Mutating an antibody Fv against the ribonuclease P protein

The target is the protein component of ribonuclease P from Pseudomonadota, part of the enzyme that trims the 5′ ends of precursor tRNAs. The site is a largely helical surface, with nonpolar side chains bordered by charged ones.

Target sequence: MDRLRKRRDFLAAARARKRAEQGLVLQARERGDNAPPRIGFTVTRKVGCAVERNRAKRRLRAAAAEVLSLAAKDGYDYVLIGRQATLTRSWPDLLTDLSRALAAVHGKGERTGHPSRPKRSDSGKDRPHG

Starting Fv: VH: EVQLVQSGPELKKPGASVKVSCKASGYNFIGSIMNWVRQAPGQGLEWMGWIIVVTGLPTYADDFKGRFVFSLDTSVSTAYLQISSLKAEDTAVYYCERFEGPSNWGQGTLVTVSS VL: DIQVTQSPSSLSASVGDRVTITCITSTDILKNLNWYQQKPGKVPKLLISGADYLEPGVPSRFSGSGSGTDFTLTISSLQPEDVATYYCLQVYDAPLTFGQGTKVEIK

Numbering is sequential along each chain, with antibody residues marked VH or VL. In the starting model, VH I33, W50 and F99 gather around target P92, while CDR-H2 reaches toward target E66, V67 and L70. The VL chain meets the target mainly from T88 to P92. All structures and outcomes here come from computation, not experiment. Each mutant is compared with the working design, the best one so far.

1. Mutant VH L57K: predicted affinity is up sharply. The leucine in CDR-H2 packs against target L70. Lysine keeps that contact and adds a salt bridge to target E66, while the pose shifts and VH T55 also meets L70. Lysine probably suits this spot because its hydrocarbon stem can lie on a nonpolar residue while its charged tip reaches an acidic one. This mutant becomes the working design.

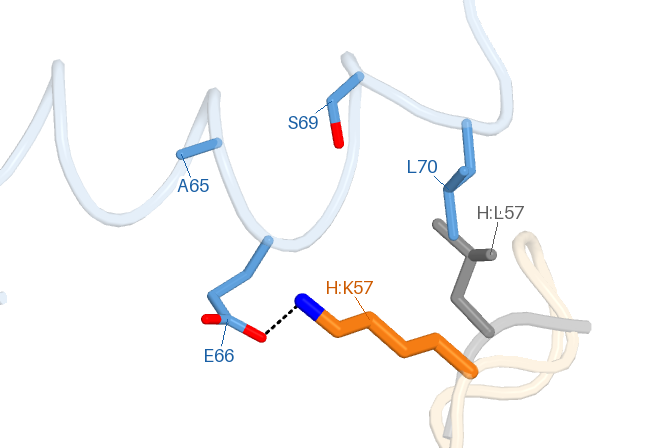
VH L57K beside target A65, E66, S69 and L70, with the old side chain in gray, the new one in orange and target residues in blue. These views use one predicted model apiece and draw its polar contacts as dashes; some don't hold up in repeat predictions, and the text doesn't count them.

2. With VH I33L in place, predicted binding is stronger than for the working design. Both side chains at this CDR-H1 position pack against target P92 and L95, so the contacts alone do not explain the gain. The pose moves, and leucine, which branches farther from the backbone, may fit the patch more comfortably. The mutation is kept.

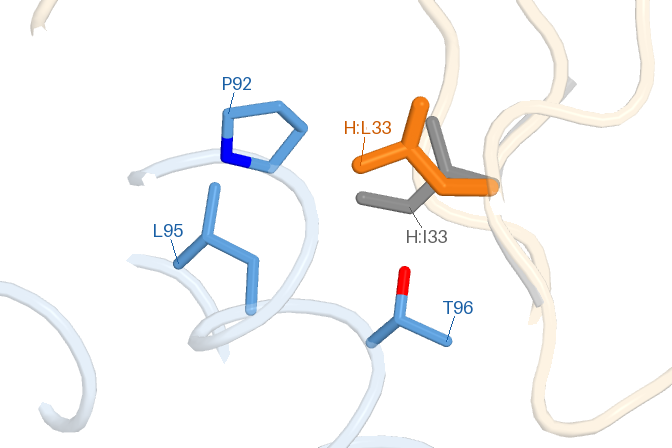
VH I33L with target P92, L95 and T96.

3. Carrying VH T55A, the Fv is predicted to bind more readily. Threonine in CDR-H2 touches target V67 and L70, whereas alanine touches only V67. As the pose adjusts, however, VH I52 and K57 gain packing against target E66. A smaller side chain may let the loop settle better against the helix. The working design now carries VH I33L + T55A + L57K.

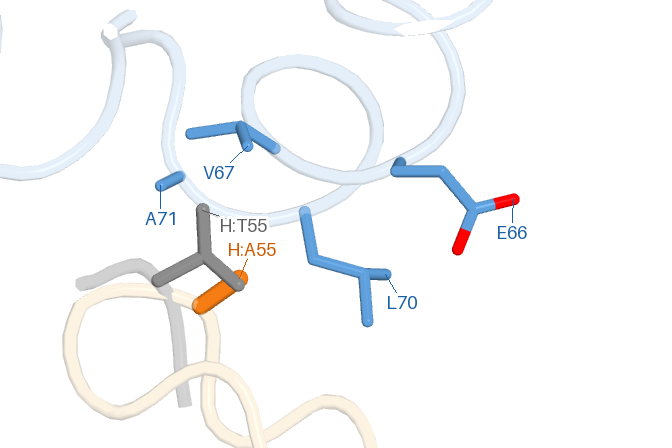
VH T55A with target E66, V67, L70 and A71.

4. Mutant VH N28I: predicted affinity is flat. The CDR-H1 asparagine only grazes target R100. Isoleucine, in a shifted pose, rests on target G109 instead, but glycine offers little surface to bury. The working design keeps asparagine.

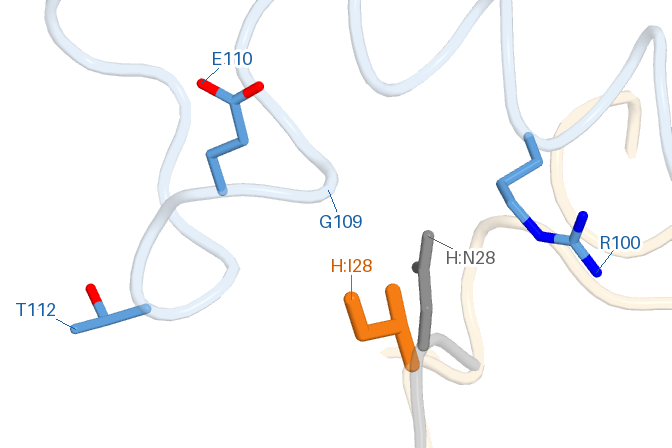
VH N28I with target R100, G109, E110 and T112.

5. With VH N28Q in place, modelled binding is about the same as for the working design. The longer amide brushes target A103 and E110 as well as R100, without engaging any firmly. Since neither a nonpolar nor a polar replacement matters, this position appears peripheral. The mutation is dropped.

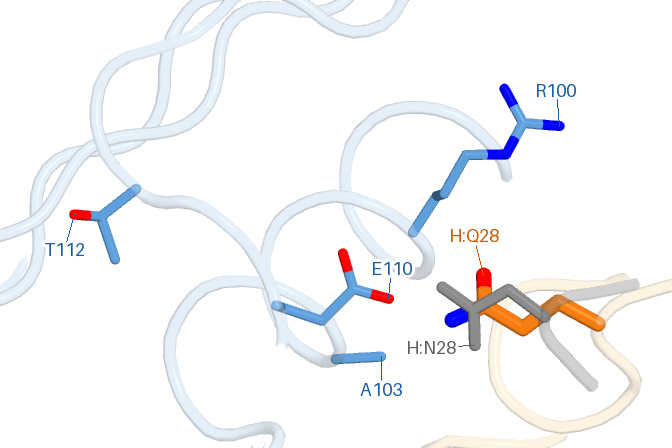
VH N28Q with target R100, A103, E110 and T112.

6. Given VH W50I, the Fv is predicted to bind far less readily. The CDR-H2 tryptophan spreads across target W91, P92 and L95, while isoleucine scarcely reaches L95. The pose changes and VL V91 loses its packing on target P92. New hydrogen bonds, from VH T59 to target E66 and between VL Y92 and target R59, do not make up the loss. This patch seems to need the broad ring, and tryptophan stays.

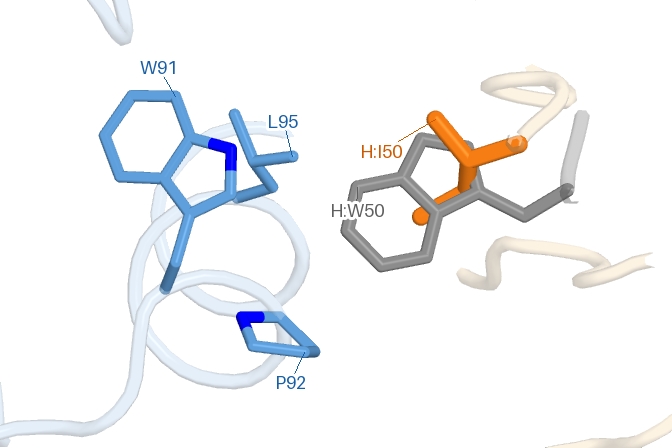
VH W50I with target W91, P92 and L95.

7. Mutant VL K31R: predicted affinity holds level. The CDR-L1 lysine has only a glancing contact with target S123, and after a shift in pose arginine has no lasting partner. Exchanging positive side chains at the rim apparently costs and gains little. Lysine is retained.

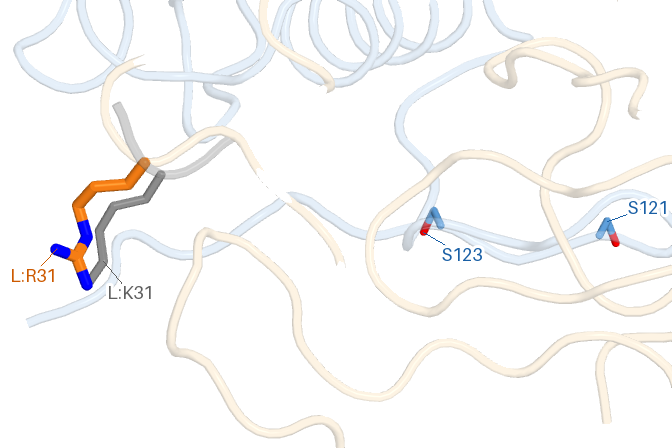
VL K31R with target S121 and S123.

8. With VL E55R in place, expected binding is much like that of the working design. The CDR-L2 glutamate makes no stable contact, and arginine comes just within reach of target D126 without forming a salt bridge. The altered pose adds packing of VL Y53 on target D126 and VL L96 on target P92, with no clear benefit. The charge reversal is set aside.

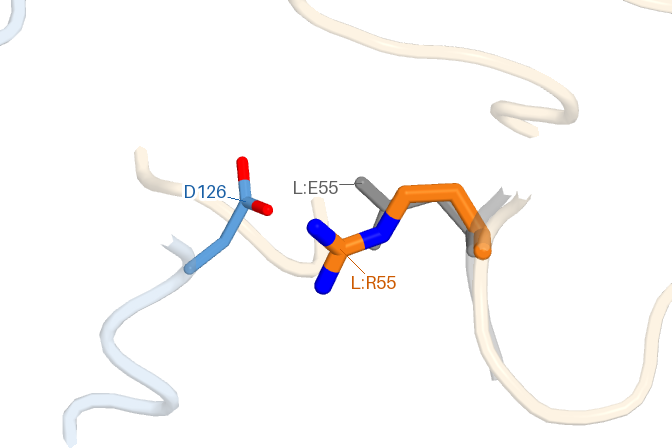
VL E55R near target D126, with the old binder laid onto the new pose.

9. Bearing VL S49H, the Fv is predicted to bind as before. Neither serine nor histidine at this framework position holds a contact with the target, so the added ring has no evident partner. The working design is unchanged.

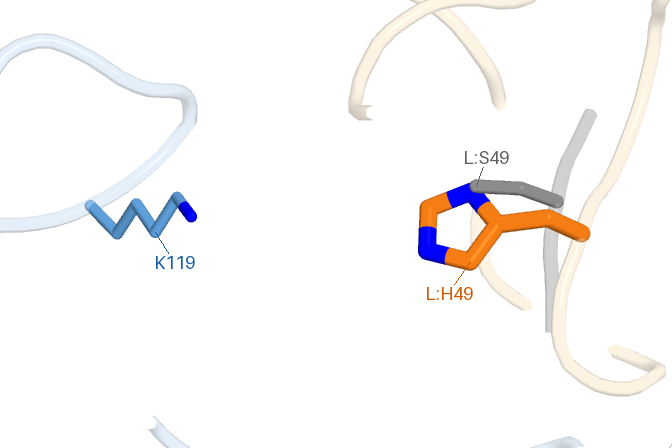
VL S49H with target K119.

10. Mutant VH F99I: predicted affinity stays about even. Isoleucine takes over the packing of this CDR-H3 phenylalanine on target P92. With the accompanying shift, VH L33 gains packing on target T96 and VL Y92 on target R55. Unlike VH 50, this position seems able to do without an aromatic ring. With nothing gained overall, phenylalanine stays.

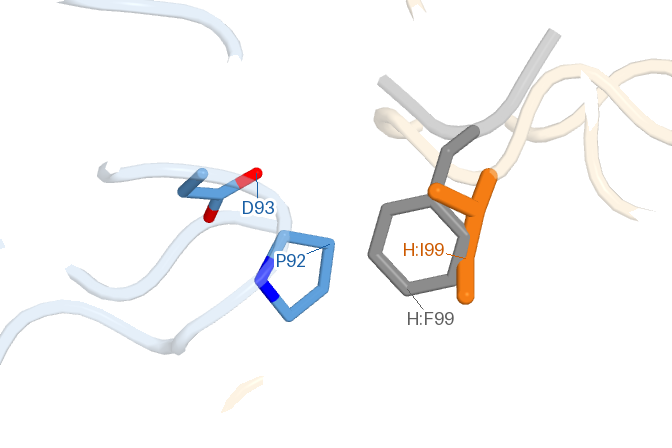
VH F99I with target P92 and D93.

11. With VL L30E in place, predicted binding roughly matches the working design. The CDR-L1 leucine packs on target T88, whereas glutamate forms a salt bridge with target R55. The pose shifts, and VL N32 loses its hydrogen bond to the T88 backbone. The new charge pair probably just offsets the lost contacts, so the mutation is not adopted.

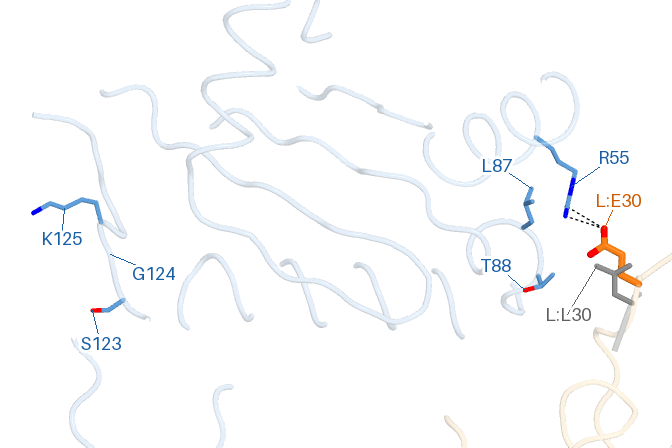
VL L30E with target R55, L87, T88, S123, G124 and K125.

12. Carrying VL P56L, the Fv is expected to bind about as readily as before. Although the pose moves, neither residue at this CDR-L2 position keeps hold of the target. Extra nonpolar surface is unlikely to help when it meets nothing, and proline remains.

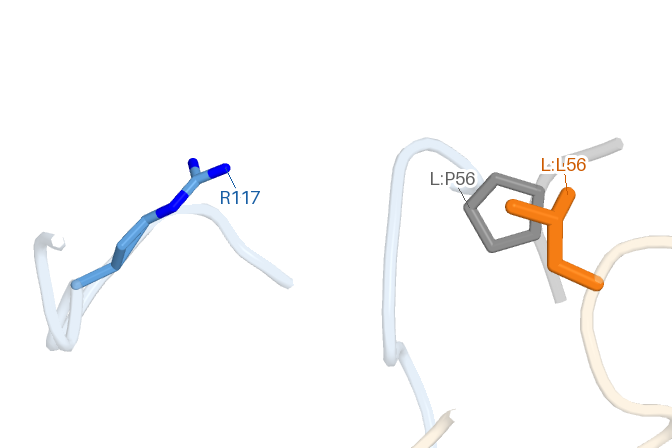
VL P56L with target R117.

13. Mutant VH P102Y: predicted affinity shows no real change. The CDR-H3 proline has no steady partner, and tyrosine only skims target R117 and H129. In the shifted pose, VL E55 pairs with target R127. These partners lie in the target's polar C-terminal tail, which is probably flexible and so a poor anchor. The mutation is left out.

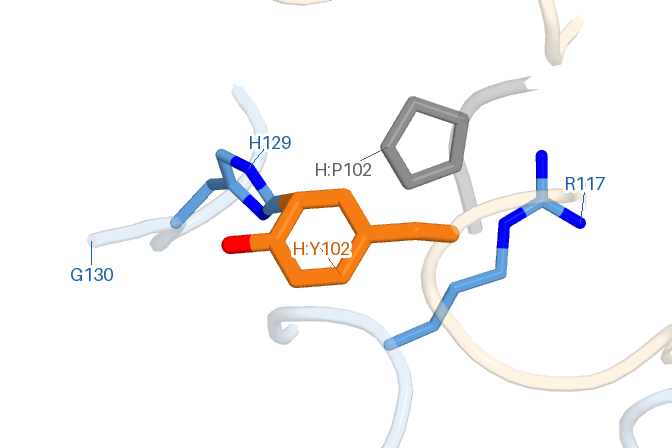
VH P102Y with target R117, H129 and G130.

14. With VH K57R in place, modelled binding is on a par with the working design. Arginine preserves the packing on target E66 and L70 and the salt bridge to E66. In a shifted pose it also hydrogen-bonds to the E66 backbone, without a net gain. Either long, positive side chain appears to serve, and lysine is kept.

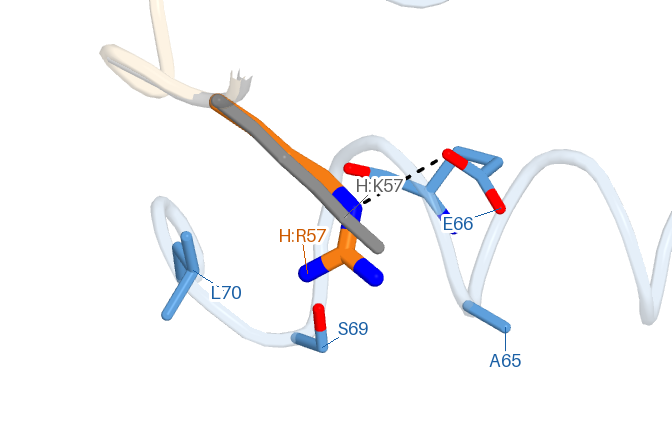
VH K57R with target A65, E66, S69 and L70.

15. Given VH K57Q, the Fv is predicted to bind less readily. Glutamine still lies on target L70 but loses both the salt bridge and the packing with target E66. The pose shifts and VH T59 hydrogen-bonds to E66, which does not compensate. With leucine and glutamine both trailing lysine, and arginine matching it, positive charge is the likely advantage here. Lysine stays.

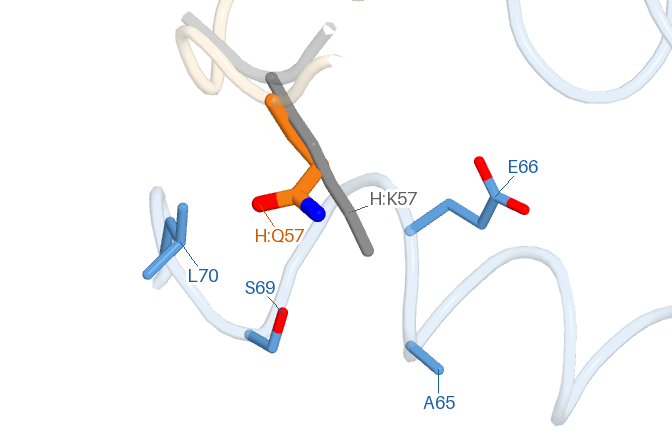
VH K57Q with target A65, E66, S69 and L70.

The best design overall carries VH I33L + T55A + L57K. It has a confidently modelled interface and is predicted to bind far more strongly than the starting Fv.

Final Fv: VH: EVQLVQSGPELKKPGASVKVSCKASGYNFIGSLMNWVRQAPGQGLEWMGWIIVVAGKPTYADDFKGRFVFSLDTSVSTAYLQISSLKAEDTAVYYCERFEGPSNWGQGTLVTVSS VL: DIQVTQSPSSLSASVGDRVTITCITSTDILKNLNWYQQKPGKVPKLLISGADYLEPGVPSRFSGSGSGTDFTLTISSLQPEDVATYYCLQVYDAPLTFGQGTKVEIK

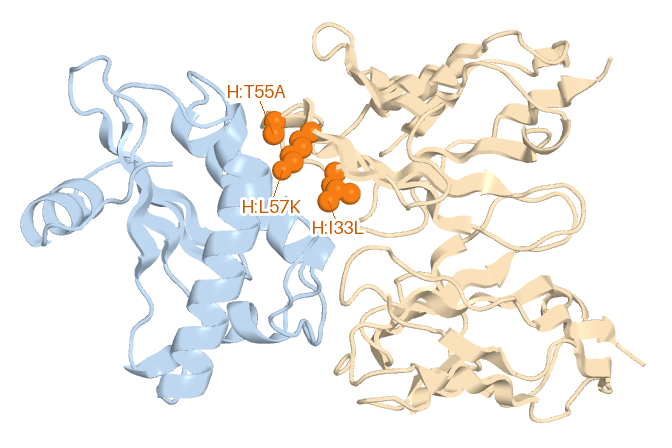
The whole final complex, with the target in pale blue, the Fv in pale orange and the side chains that differ from the start as orange spheres.

The predictions favor a binder that covers target W91, P92 and L95 with nonpolar side chains: tryptophan at VH 50, leucine over isoleucine at VH 33, and phenylalanine or isoleucine at VH 99. Along target E66, V67 and L70, they favor a small alanine at VH 55 and lysine or arginine at VH 57, able to pack and form a salt bridge at once.

The final model also has VL N32 and V91 hydrogen-bonding to the target backbone at T88, S90 and W91, and VH E100 pairing with target R100, though these positions are untested by mutation. The changes to avoid are shrinking VH W50 to an aliphatic residue such as isoleucine and removing the positive charge at VH 57. Mutations at the rim or facing the target's tail bring no predicted gain, and neither does a salt bridge bought at the cost of existing contacts.